Q: How does an antibody grip a site where arginines sit close to acidic side chains, so that a charge suited to one neighbor may repel the next? The target is a Pseudomonadota protein containing a methylated-DNA-[protein]-cysteine S-methyltransferase DNA binding domain.

Target: MTTEEWHIRAERMITDCIGQGRCITYADLAEAACIPAPHRIHQLTIWLEDLMERDHGLGQPLRAAVVVSRTSGIPARGFFEKLDALGPEDDADPATRHQRLLAQLIPG

Starting antibody Fv: VH: QITLKESGPTLVKPTQTLTLTCTVSGFSLTSDLVNWIRQPPGKALEWLGVIQLGGNTKYNAAFMSRLTITKDNSKNQVVLTMNNMDPVDTATYYCARDNPYGIVFSFDYWGQGTLVTVSS VL: DIQMTQSPSSLSASVGDRVTITCKASQDIREDLAWYQQKPGKAPKLLIYDASTRATGVPDRFSGSGYGTDFTFTISSLQPEDIATYFCQQGRSTPVTFGQGTKLEIK

Backbone model:
Amino acid sequence: MTTEEWHIRAERMITDCIGQGRCITYADLAEAACIPAPHRIHQLTIWLEDLMERDHGLGQPLRAAVVVSRTSGIPARGFFEKLDALGPEDDADPATRHQRLLAQLIPG
Amino acid sequence: QITLKESGPTLVKPTQTLTLTCTVSGFSLTSDLVNWIRQPPGKALEWLGVIQLGGNTKYNAAFMSRLTITKDNSKNQVVLTMNNMDPVDTATYYCARDNPYGIVFSFDYWGQGTLVTVSS
Amino acid sequence: DIQMTQSPSSLSASVGDRVTITCKASQDIREDLAWYQQKPGKAPKLLIYDASTRATGVPDRFSGSGYGTDFTFTISSLQPEDIATYFCQQGRSTPVTFGQGTKLEIK
């Protein structure tokens, strides 16, 4: 039974961020999880999309919503594309959609 | 189809204020960031600043004292104002969209640019 | 401010050659590096972002690699239409800064 250690660290970091009511950037999460080079952000993105599928399949809030782009403060475009693929569309702008998703994770 | 287009004066006298307007299409200013970047003739690109989704700005400290960026989401416009122009400010001015697939600044769509000449 | 230094400043190569351009950051920028192509009189075109991710529609012959301070841009088989100036850009901190460019010519 081998699981990449960085998956465990990344999930732990996300859980901690949710518990603190905070977001984390892709770059900071990749560093904190010690994702091995090369292609650290690509590896993280693949895993985050898998996390979205798992959470969605269990009827749980999408934990990946706490991971945001440093420049915009919301998830990168690929997150919203994956979100649309998983279920009914919300036609609000990305920032509004993001706040709604965060409210499901961080009640408050 | 994503486009950005810079418009405004192409000749400005020293000490005057430059105002440039970037008009965007194919994306919304409520979802994506627009930056201002210039290129003096034969020189490297220089980042001027960005207005963020919520309206906060970041400016290059070298220009901060004379630089203002504003936007009107409903008009699809981002406006650069630069005071006290000098001949060294002669450059092609671009507006560019922050790449929404990236995790930090990179610029996936650019306007065609407008050459602004500062001379008496 | 983070200074970006490119090498070489100019390069002459034949069609079909492998071309390599390097970019060095004055401090650690992780993978926060982009590469652009700029033809005379035109706006820059994004080729690579996040050090190694090709932008939409960019041919496979263009690639990037690196982490930290040392980055490499490669054209695997030079084509005639690749005549341009290429430059890197760090996106880790503001002000965003650009390399001075590498002018690529076909011999």

A: Each side chain has to be judged against its own surroundings. The structures and the shifts in binding described here are computed, not measured. Numbering runs sequentially along each chain, and each step is compared with the working design, the best so far.

Q: What does heavy-chain D98Y do?

A: It comes out far behind in the prediction. This CDR-H3 aspartate hydrogen-bonds to target T71, and the variant has no reliable pose. The bulky ring probably cannot replace that short polar link.

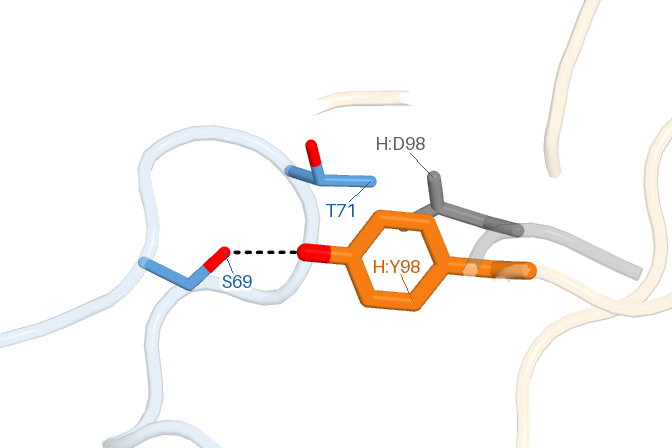
Heavy-chain D98Y near target S69 and T71, with the old side chain gray, the new one orange and target residues blue. Throughout, dashed lines are the polar contacts of just the one model drawn; only those that persist from model to model count as bonds in the text.

Q: And light-chain E31V, in CDR-L1?

A: That also falls far behind, with no dependable placement. Glutamate forms a salt bridge with target R40 and rests against I41. Valine cannot pair with the charge, which likely matters.

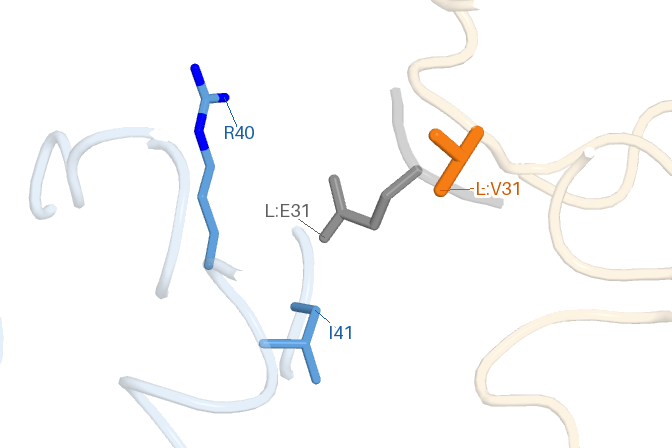
Light-chain E31V beside target R40 and I41.

Q: What about heavy-chain Y101I, in CDR-H3?

A: The prediction puts it far behind. Tyrosine lies against target R77 and E81 and hydrogen-bonds to E81. Isoleucine has neither ring nor hydroxyl, and its pose is uncertain.

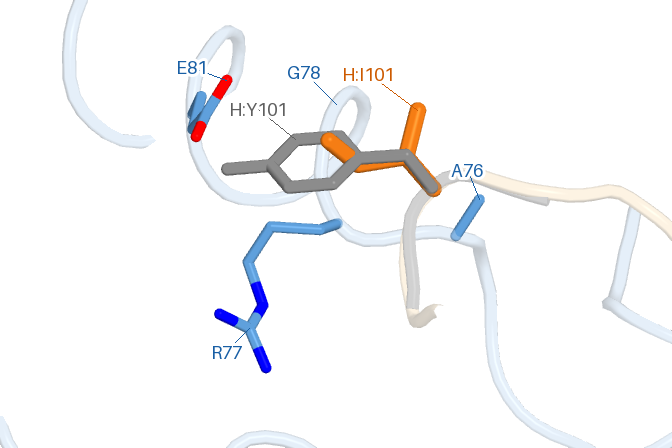
Heavy-chain Y101I laid onto the earlier design's pose, near target R77 and E81.

Q: And heavy-chain Y101E?

A: It too lands far behind, without a trustworthy pose. Glutamate could attract target R77, but it gives up the ring and may repel E81.

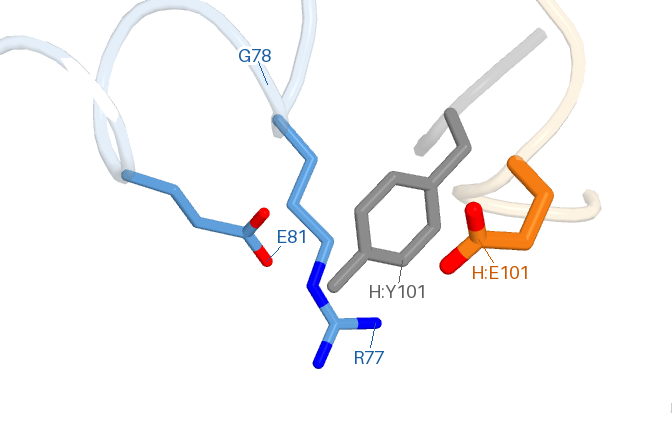
Heavy-chain Y101E with target R77, G78 and E81.

Q: How does light-chain D32E fare?

A: It comes out ahead in the prediction and enters the working design. The CDR-L1 aspartate has no consistent partner, whereas glutamate forms a salt bridge with target R70. One extra methylene apparently brings the charge within reach.

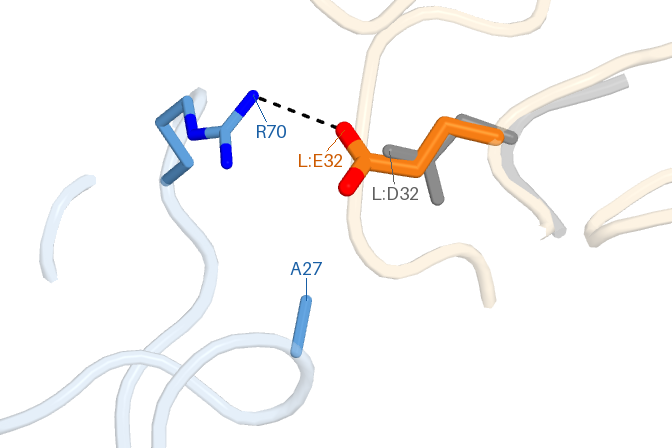
Light-chain D32E near target A27 and R70.

Q: What about light-chain R30F, in the same loop?

A: It falls behind. Arginine touches target A27 and pairs with target D28 and E31, though it sits near positive R70. Phenylalanine leans on target R40 instead. New contacts elsewhere, with target I41 and A37, seem not to repay the lost salt bridges.

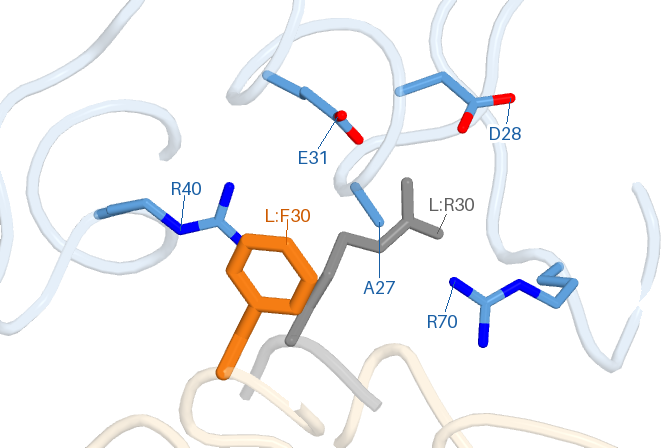
Light-chain R30F among target D28, E31, R40 and R70.

Q: What happens with heavy-chain I103T, in CDR-H3?

A: This substitution moves ahead and is kept. Isoleucine contacts target Y26, A27 and I41. Of these, threonine retains only Y26, while the backbone hydrogen bonds to target S69 and R70 persist. A smaller, more polar group may suit this spot, but the contacts alone do not explain the gain.

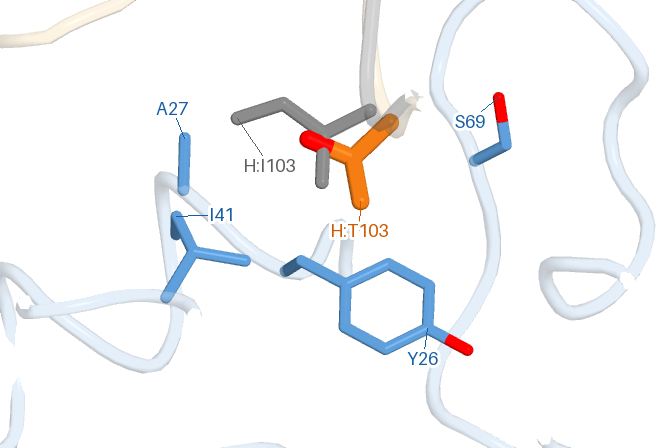
Heavy-chain I103T with target Y26, A27, I41 and S69.

Q: And heavy-chain R97S/G102Q together with light-chain D50G?

A: The combination comes out far behind in the prediction. Beforehand, heavy-chain R97 sits near target R77, heavy-chain G102 grazes target S69 and A76, and light-chain D50 brushes target I41. Afterward, no reliable pose emerges. Glutamine might crowd CDR-H3, but no single substitution can be blamed.

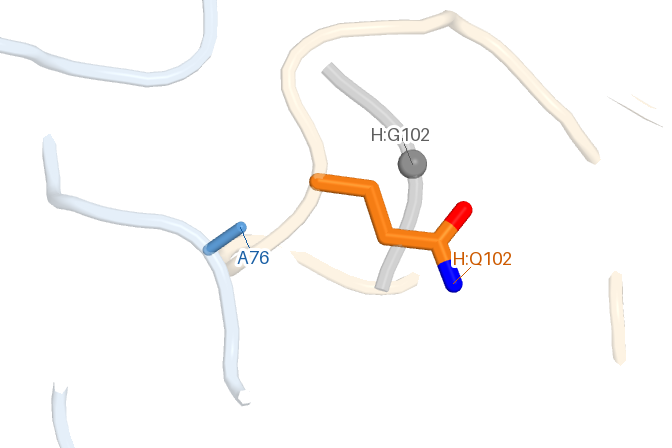
Heavy-chain G102Q laid onto the earlier design's pose, beside target A76.

Q: What does heavy-chain Y101E do in the current working design?

A: It ends up behind. Glutamate still lies against target R77, but the hydrogen bond to E81 gives way to neighboring negative charges, which suggests repulsion.

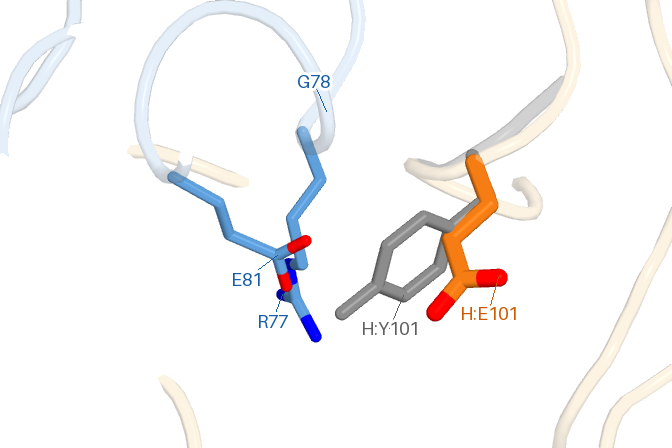
Heavy-chain Y101E near target R77 and E81.

Q: How about heavy-chain F105Y?

A: The prediction has it about level, so phenylalanine stays. Either CDR-H3 ring rests on target T71, and the added hydroxyl finds no target partner.

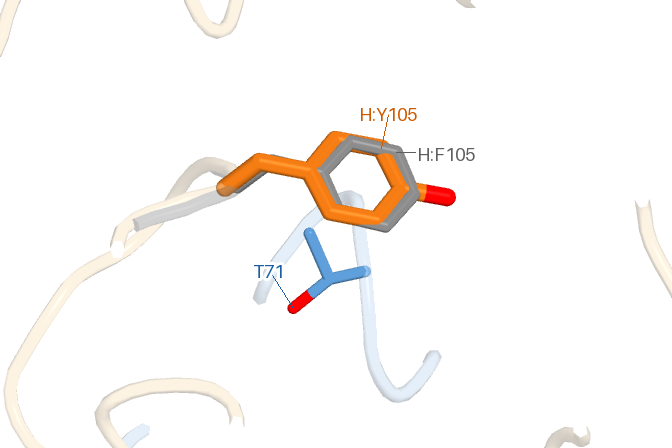
Heavy-chain F105Y beside target T71.

Q: And next door, heavy-chain V104A?

A: It pulls ahead and is carried forward. Valine presses on target R70, while alanine only skims S69, R70 and T71. Heavy-chain T103 loses its bond to target S69, but heavy-chain Q52 gains a hydrogen bond to the target T71 backbone, and light-chain E32 settles against target A27 and R70. Less bulk may let these neighbors close in.

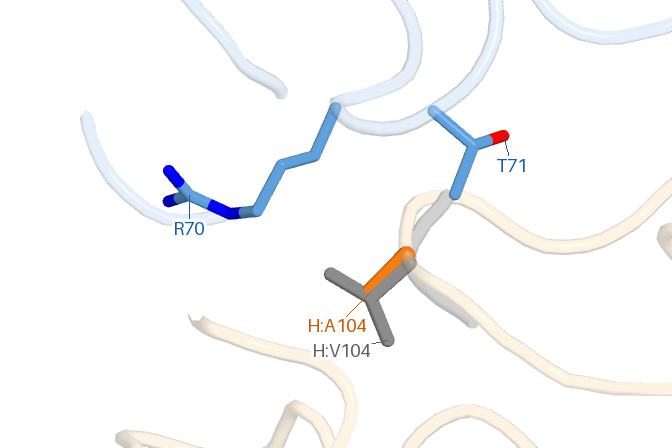
Heavy-chain V104A with target R70 and T71.

Q: What if heavy-chain T103I restores the isoleucine?

A: That comes out behind, so threonine remains. Isoleucine regains target A27 and I41 but loses the backbone bond to R70. The new contacts of heavy-chain Q52 and light-chain E32 also vanish, so the larger side chain may hold its neighbors off the surface.

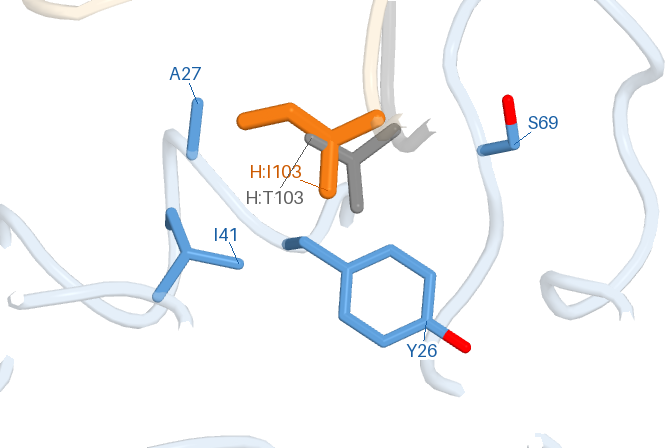
Heavy-chain T103I near target Y26, A27 and I41.

Q: Where does light-chain R30H land?

A: Ahead in the prediction, and it joins the working design. Arginine's salt bridges give way to packing against target A27, D28 and E31 and a hydrogen bond to D28. Light-chain Y67 also reaches target A37. A mostly neutral histidine plausibly eases repulsion from target R70 while still engaging the acidic patch, which phenylalanine abandons.

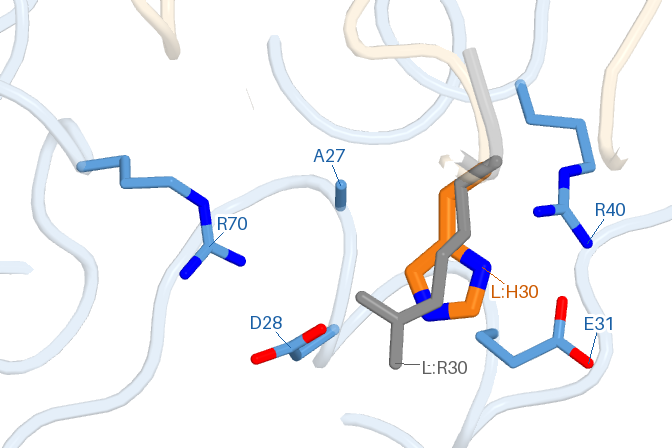
Light-chain R30H among target A27, D28, E31 and R70.

Q: And heavy-chain Y101I on this background?

A: Again it trails far behind, with no convincing pose. The intervening changes apparently cannot replace tyrosine's hold on target R77 and E81.

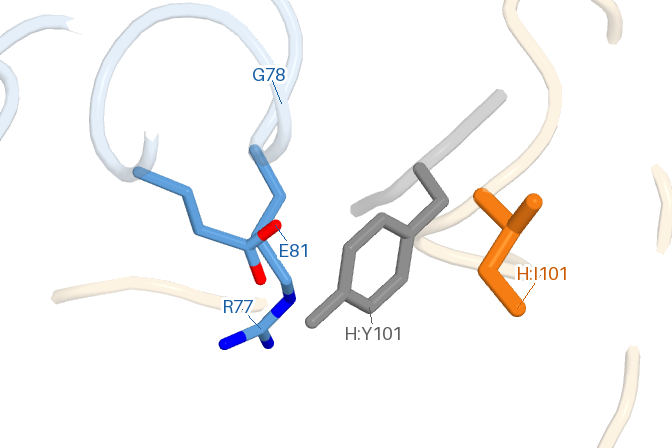
Heavy-chain Y101I with target R77, G78 and E81.

Q: What about heavy-chain S31N with light-chain S52D/G91A?

A: Together they come out ahead in the prediction and are kept. In CDR-L2, aspartate preserves serine's hydrogen bond to target H39, adding packing and a bond to its backbone. Heavy-chain N31 touches target P94 as serine does, and light-chain A91, like glycine, only grazes target R70.

Elsewhere, heavy-chain F105 gains a backbone hydrogen bond to target T71, heavy-chain D98 loses its bond there, and light-chain H30 lets go of target D28. The H39 contacts are a plausible contributor, but the credit belongs to the group.

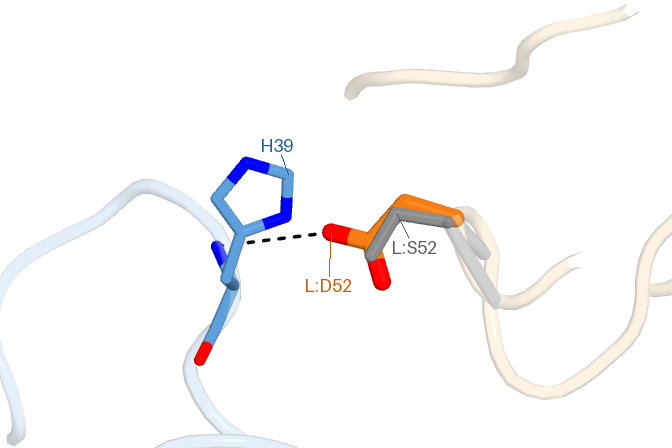
Light-chain S52D beside target H39.

Q: Which design is best overall?

A: This working design, predicted to be far ahead of the start. It carries heavy-chain S31N/I103T/V104A and light-chain R30H/D32E/S52D/G91A.

Its sequence: VH: QITLKESGPTLVKPTQTLTLTCTVSGFSLTNDLVNWIRQPPGKALEWLGVIQLGGNTKYNAAFMSRLTITKDNSKNQVVLTMNNMDPVDTATYYCARDNPYGTAFSFDYWGQGTLVTVSS VL: DIQMTQSPSSLSASVGDRVTITCKASQDIHEELAWYQQKPGKAPKLLIYDADTRATGVPDRFSGSGYGTDFTFTISSLQPEDIATYFCQQARSTPVTFGQGTKLEIK

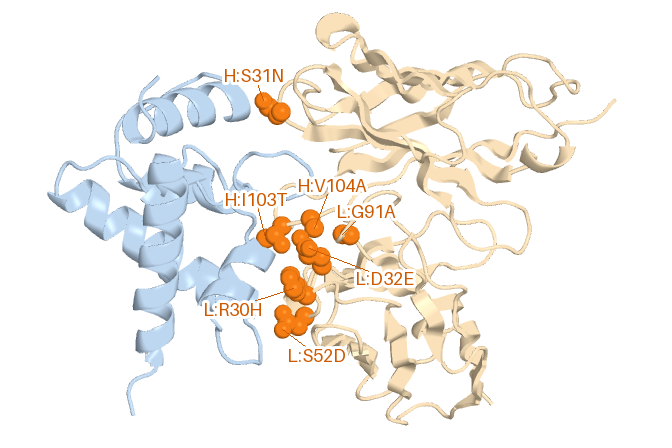
The whole final complex, with the target pale blue, the binder pale orange and side chains that differ from the start as orange spheres.

Q: So what does this target want from a binder?

A: The predictions favor acids that reach its arginines: light-chain E31 for target R40 and light-chain E32 for target R70, alongside the unvaried pairing of heavy-chain D32 with target R77. They favor histidine at light-chain 30, beside the acidic patch. Aspartate at light-chain 52, facing target H39, has support only as part of a group.

In the heavy-chain CDR-H3, they favor tyrosine at 101 against target R77 and E81, aspartate at 98 near target T71, compact threonine and alanine at 103 and 104, and either phenylalanine or tyrosine at 105. They disfavor trading heavy-chain Y101 for isoleucine or glutamate, putting a ring at heavy-chain 98, making light-chain 30 or 31 hydrophobic, and using larger hydrophobic side chains at heavy-chain 103 and 104, even though these touch more of the target themselves.